The target is coenzyme PQQ synthesis protein D (PqqD) from Barrientosiimonas.

Target sequence: MTWKTPDDVVWHGDEEVAYAVHADGGPVHVLSTTAYLVWDAALGKHTPDEVVDEVSQALDQAPDLIRADVQTCLTELTAVGLLENTTPGAP

Starting binder: PDEEIEEILRILENLKERLERGEDPEDIASELIVLIIKYAKQSEELKEILREFAKFFSQSARGEPFVSVSRYQFDAEEIREILEIFMEFLRRRQ

This is the structural model for those sequences.
């Protein structure tokens, strides 16, 4: 199972910010540069630790220093519908 | 290309009228931003407008936590401004 972005999300991002919205309507989400990095890093990953490792390398920060922030960010991105991580019951 | 621009301009005029009639700015904003992103992704020349709006959102996100995902709250003046910028951008390309 992997993280992906739902097909109905439209978005744009650059070096300072990303903004995203569902095509059918709903709020416009603004992601900080680091949140955008987490979102990008999550695509195709299977576990939070893989995402933490990639973000750690990109930011040149120790994984333990950023782990909680990355985990919280993944939860928030999922809650607002910018990420899906299909339930474990679907092999 | 001019047919697609004319259709988009017609949609934008409708959004502007709905805003002037007092429709919820948040509903208008959602429709407007979706349209901007979808249209602007079609070519390199059009991507400039996406960067313009990234700057806009970056300024309003100042002071947010290092890692943040937040809902942008639009007011009617901001939406009117965005509409005018995008409509002018399209008219110059006709």

Every structure and binding effect described here was predicted by computer, not measured.

## Mutant 1: Val34, Phe66, Arg71

The binder received threonine in place of Val34, lysine in place of Phe66 and alanine in place of Arg71. Predicted affinity fell sharply, and no reliable complex emerged. The original residues had touched the target's Val10, Val21 and Ala23 (Val34), Ser32 and Thr34 (Phe66), and Pro27 (Arg71). Lost nonpolar packing may have been responsible.

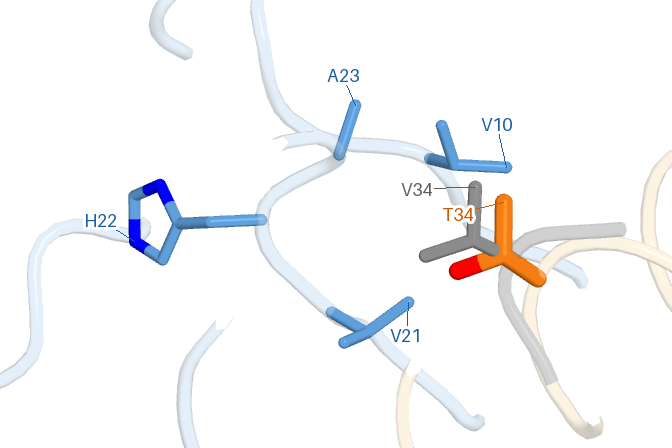
Threonine in place of Val34 near target Val10, Val21 and Ala23, with the old side chain gray, the new one orange and target residues blue. The close-ups each come from a single predicted structure, whose polar contacts are dashed; the discussion ignores those that don't recur across predictions.

## Mutant 2: Ser30, Ile37, Tyr72

Alanine in place of Ser30, valine in place of Ile37 and methionine in place of Tyr72 brought a large predicted loss, with no trustworthy pose. Alanine lacked serine's hydroxyl for hydrogen bonding to the target's Gly26 backbone, and valine offered less bulk to target Val10, Trp11 and Tyr19. Tyr72 had rested on target Val30.

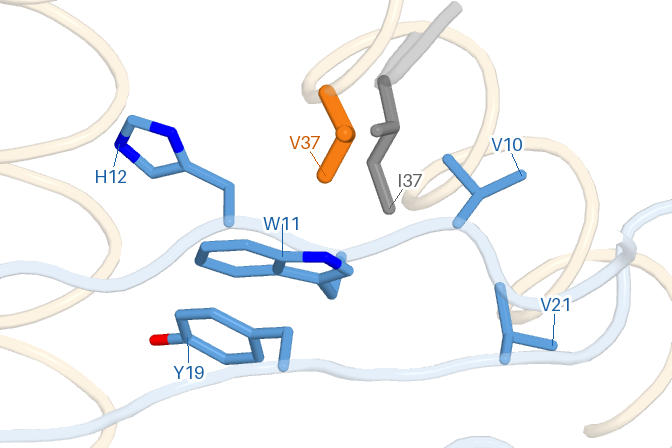
Valine in place of Ile37 near target Val10, Trp11 and Tyr19.

## Mutant 3: Phe53, Lys55

Isoleucine in place of Phe53, with glutamate in place of Lys55, was expected to help, and this mutant became the baseline. Both sat in the binder's third helix. Phenylalanine had only grazed the target's Tyr19, whereas isoleucine packed against it, suggesting a better fit. Neither residue at 55 made steady contact, though that edit may have contributed.

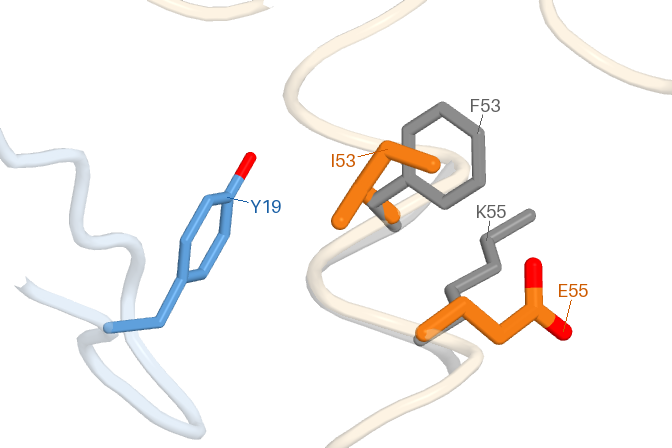
Isoleucine in place of Phe53 and glutamate in place of Lys55, with target Tyr19.

## Mutant 4: Arg71

Tyrosine in place of Arg71, on the binder's strand, ranked far lower. Both side chains touched the target's Pro27, so that contact did not explain the drop. Elsewhere, the binder's Phe66 lost its backbone hydrogen bond to target Ser32 and met target Asp69 and Val70, hinting that the loop had shifted.

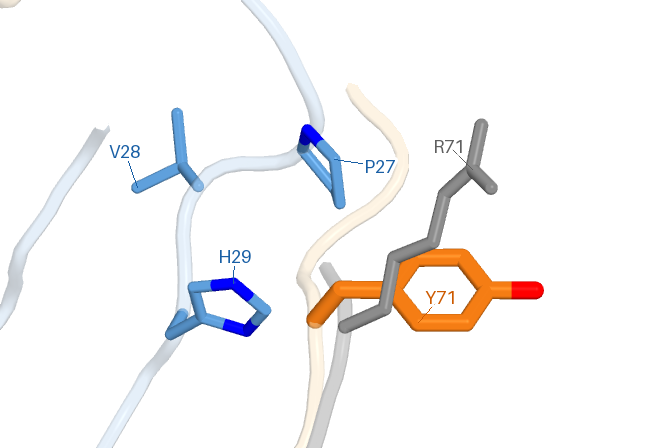
Tyrosine in place of Arg71 near target Pro27, Val28 and His29.

## Mutant 5: Ile37, Phe57, Arg71

Tryptophan in place of each of Ile37, Phe57 and Arg71 was predicted to be very harmful, and the binder could not be placed with confidence. Ile37 and Phe57 had both packed against the target's Tyr19, where larger rings may not have fitted.

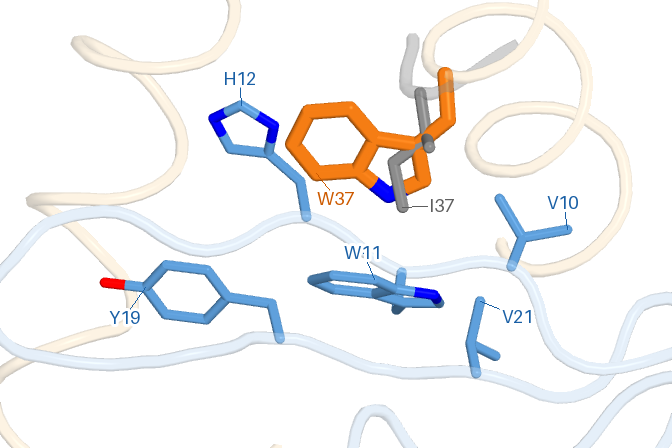
Tryptophan in place of Ile37 near target Val10, Trp11 and Tyr19.

## Mutant 6: Leu50, Phe57, Tyr72

With aspartate in place of Leu50, methionine in place of Phe57 and phenylalanine in place of Tyr72, predicted affinity dropped steeply. Aspartate hydrogen-bonded to the target's His12 and Tyr19, but perhaps paid for burying a charge. Methionine lost Phe57's contact with target Val28, while Phe72 kept tyrosine's contacts.

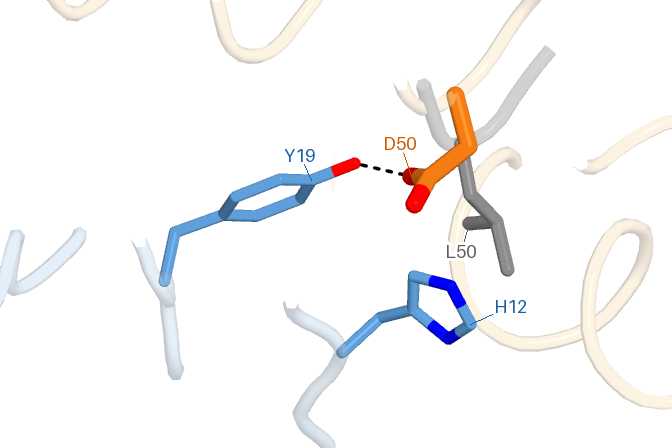
Aspartate in place of Leu50 beside target His12 and Tyr19.

## Mutant 7: Ala29, Ser58, Arg71

This mutant carried leucine in place of both Ala29 and Ser58, and lysine in place of Arg71. It ranked far below the baseline. Leu29 only brushed the target's Val28. Leu58 traded a hydrogen bond to target Glu16 for packing on Val17, Val30 and Ser32, and Lys71 lost hold of target Pro27.

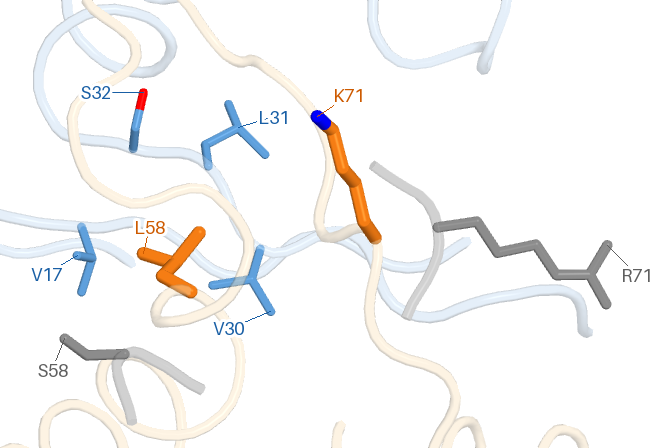
Leucine in place of Ser58 and lysine in place of Arg71, with target Val17, Val30 and Ser32 and the old binder overlaid on the new pose.

## Mutant 8: Ser30

Asparagine in place of Ser30, in the second helix, gave a predicted gain and joined the baseline. Serine had hydrogen-bonded to the target's Gly26 backbone. Asparagine kept that bond, added one to the His22 backbone and packed against Val21 and Gly25. Its longer, neutral amide seemed well suited to this stretch of exposed backbone.

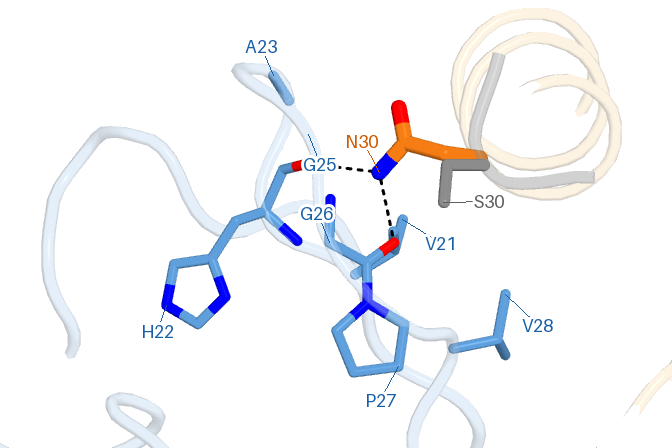
Asparagine in place of Ser30 among target Val21, His22, Gly25 and Gly26.

## Mutant 9: Ser70

Isoleucine in place of Ser70 was predicted to be harmless but no help, so serine stayed. This strand position paired with the target's Val30 through backbone hydrogen bonding, which either residue could supply.

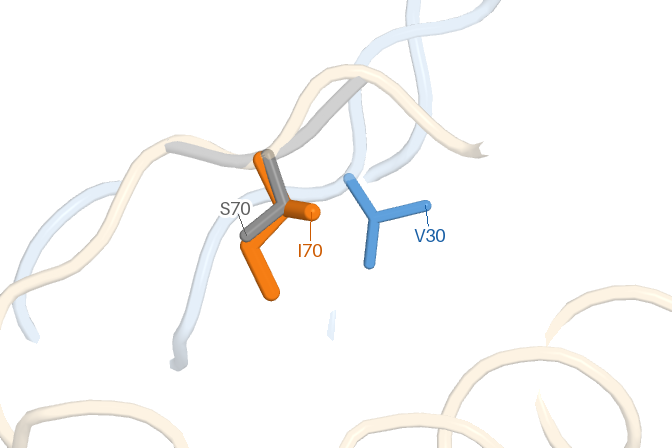
Isoleucine in place of Ser70 beside target Val30.

## Mutant 10: Phe57, Arg71

Tyrosine in place of both Phe57 and Arg71 was expected to hurt badly, and left no credible pose. A hydroxyl may have been unwelcome where Phe57 met the target's Tyr19, Val28 and Val30, but Tyr71 had already caused a large predicted loss alone.

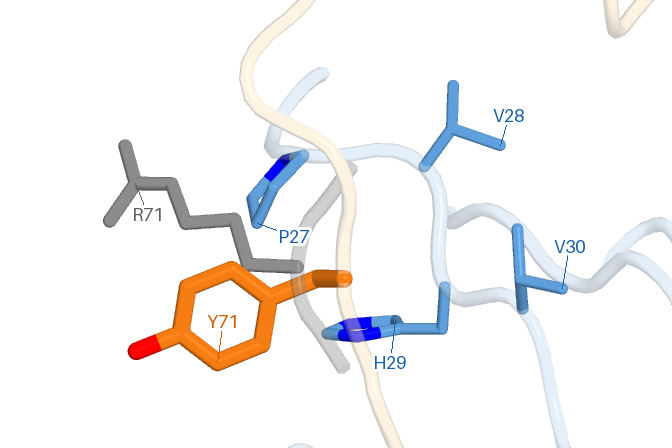
Tyrosine in place of Arg71 near target Pro27, Val28 and His29.

## Mutant 11: Ser58, Glu64, Val67

Lysine in place of Ser58, methionine in place of Glu64 and glycine in place of Val67 raised predicted affinity, and all were carried forward. Lys58 kept serine's packing on the target's Val17 and formed salt bridges with its acidic Asp14 and Glu16. In the binder's loop, Met64 settled on target Val30 and Ser32, where glutamate had made no steady contact. Gly67 gave up packing on target Thr34, Ala35 and Cys73 but hydrogen-bonded to Thr34 through its backbone. No edit could be credited alone.

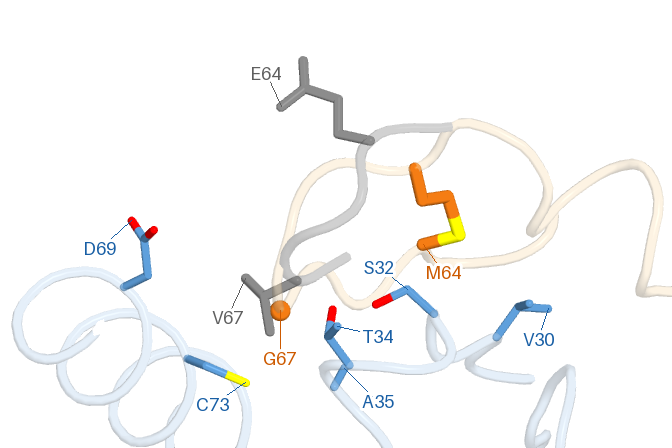
Glycine in place of Val67 and methionine in place of Glu64 near target Val30, Ser32 and Thr34.

## Mutant 12: Ser70

On the updated baseline, isoleucine in place of Ser70 left predicted affinity about level and was not kept. Isoleucine now packed on the target's Val30, but the binder's Met64 lost that contact, so the changes may have cancelled.

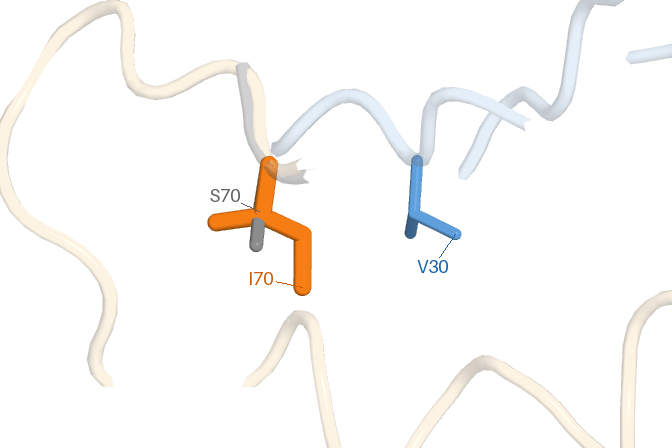
Isoleucine in place of Ser70 next to target Val30.

## Mutant 13: Ile53, Arg71, Phe74

Lysine in place of Ile53, tyrosine in place of Arg71 and leucine in place of Phe74 ranked much lower. Lys53 no longer packed on the target's Tyr19, nor Leu74 on its Val28. These lost hydrophobic contacts may have mattered, although Tyr71, still touching target Pro27, could have accounted for the drop itself.

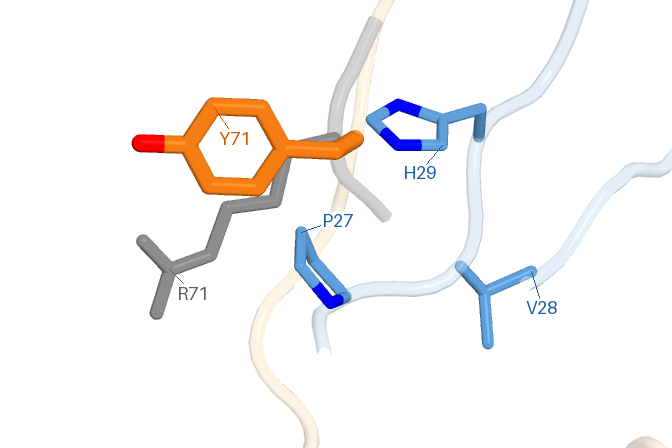
Tyrosine in place of Arg71 beside target Pro27, Val28 and His29.

## Mutant 14: Glu26, Ile33, Ala61

Aspartate in place of Glu26, methionine in place of Ile33 and leucine in place of Ala61 were together predicted to be harmful. The shorter Asp26 lost the target's Pro27, while Met33 kept isoleucine's contacts with target Tyr19 and Val28. Leu61 reached beyond target Val17 to Val30 and Ser32, apparently displacing the binder's Met64.

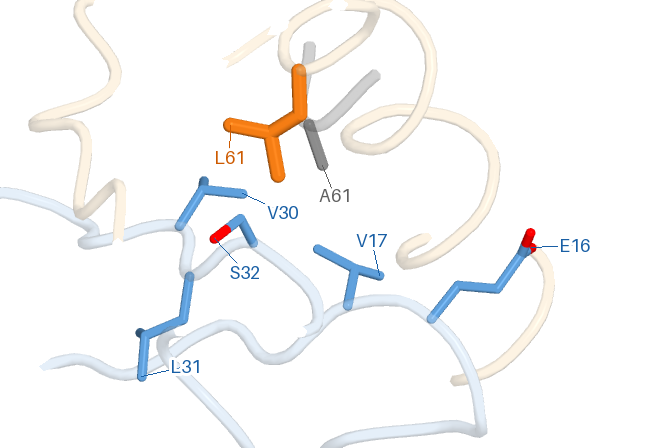
Leucine in place of Ala61 near target Val17, Val30 and Ser32.

## Mutant 15: Glu26, Asn30, Leu83

A large predicted loss followed serine in place of Glu26, aspartate in place of Asn30 and isoleucine in place of Leu83. Ser26 lost contact with the target's Pro27. Asp30 exchanged hydrogen bonds to the target's His22 and Gly26 backbone for one to Val28, plausibly because a carboxylate cannot donate them as an amide does. Position 83 made no steady contact either way.

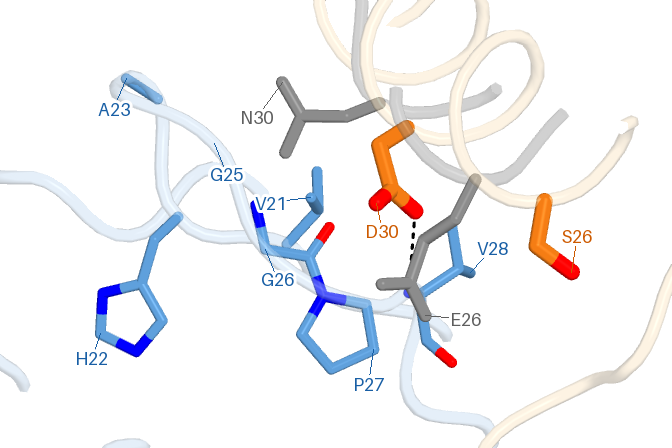
Aspartate in place of Asn30 and serine in place of Glu26 near target His22, Gly26, Pro27 and Val28.

## Mutant 16: Glu26, Leu50, Val69

Arginine in place of Glu26, aspartate in place of Leu50 and glutamate in place of Val69 sent predicted affinity far down. Arg26 missed the target's Pro27, and Asp50 again hydrogen-bonded to target His12 and Tyr19. Glu69 bonded to target His29 but lost valine's packing on Leu31, Glu76 and Leu77. That largely greasy site, with an acid nearby, probably suited a negative charge poorly.

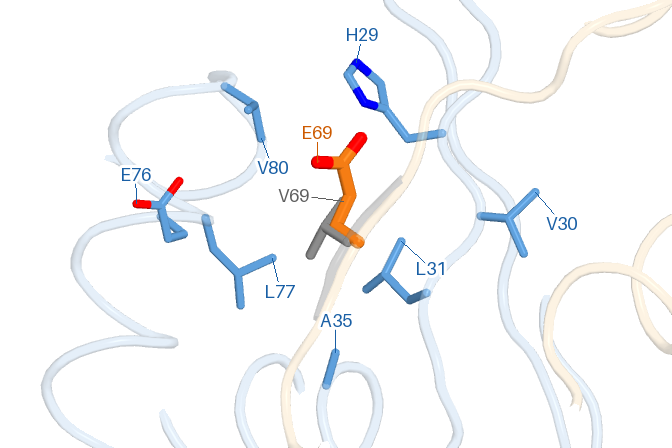
Glutamate in place of Val69 among target His29, Leu31, Glu76 and Leu77.

## Mutant 17: Val34, Ser68, Ser70

Tryptophan in place of Val34, phenylalanine in place of Ser68 and asparagine in place of Ser70 were expected to hurt greatly, and the binding pose became uncertain. Val34 had nestled against the target's Val21 and Ala23, while the serines had paired with its backbone at Ser32 and Val30. Bulky rings may have crowded these close approaches.

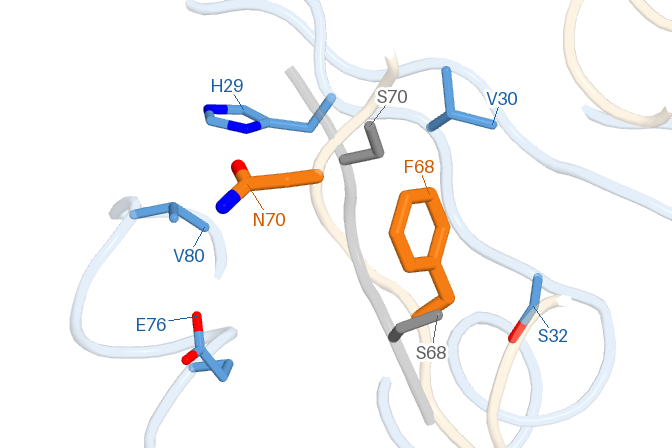
Phenylalanine in place of Ser68 and asparagine in place of Ser70 near target Val30 and Ser32.

## Mutant 18: Leu50, Ile53

Isoleucine in place of Leu50 and valine in place of Ile53 ranked lower. Both kept their contacts with the target's His12 or Tyr19. However, the binder's Ala54 lost target Tyr19, and Lys58 lost its salt bridge to target Asp14, suggesting a subtle shift of the third helix.

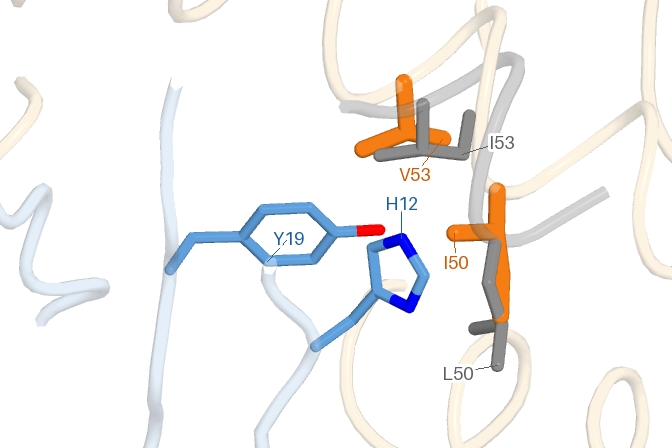
Isoleucine in place of Leu50 and valine in place of Ile53 beside target His12 and Tyr19.

## The resulting design

Mutant 11 was the best overall, ranking far above the start with a confidently modelled interface. It carried Asn30, Ile53, Glu55, Lys58, Met64 and Gly67.

Final binder: PDEEIEEILRILENLKERLERGEDPEDIANELIVLIIKYAKQSEELKEILREIAEFFKQSARGMPFGSVSRYQFDAEEIREILEIFMEFLRRRQ

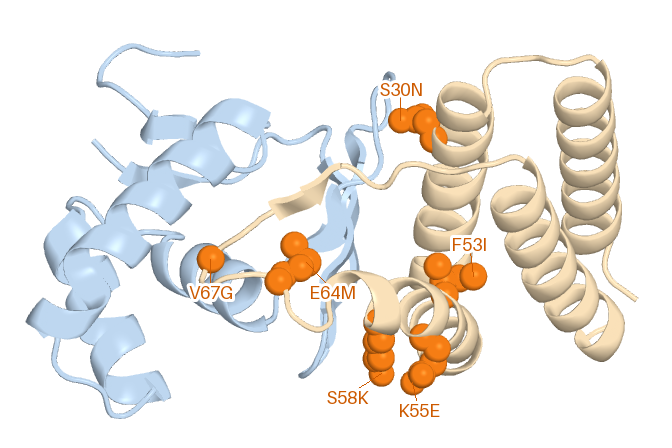
The final complex, with the target pale blue, the binder pale orange and side chains that differ from the start as orange spheres.

## What PqqD wants from a binder

The predictions favored hydrophobic binder side chains at Ile33, Ile37, Ile53 and Phe57 around the target's Tyr19, with Leu50 on target His12 and a compact Val34 on target Val21 and Ala23. Binder residues 68, 70 and 72 paired with the target's backbone at Ser32, Val30 and Val28, while the binder's Val69 covered target Leu31 and Leu77. Position 70 accepted serine or isoleucine.

The clearest single gain in predicted affinity came from a neutral amide at binder position 30, facing the backbone of target His22 and Gly26. Also favored, as a group, were lysine at 58 facing the target's acidic Asp14 and Glu16, methionine at 64 and glycine at 67.

The predictions argued for keeping the binder's Arg71: every mutant that replaced it ranked far lower, though only tyrosine was tested alone. On the weaker evidence of combined edits, they disfavored acids at binder positions 30, 50 and 69, and larger rings at 34, 37, 57 and 68.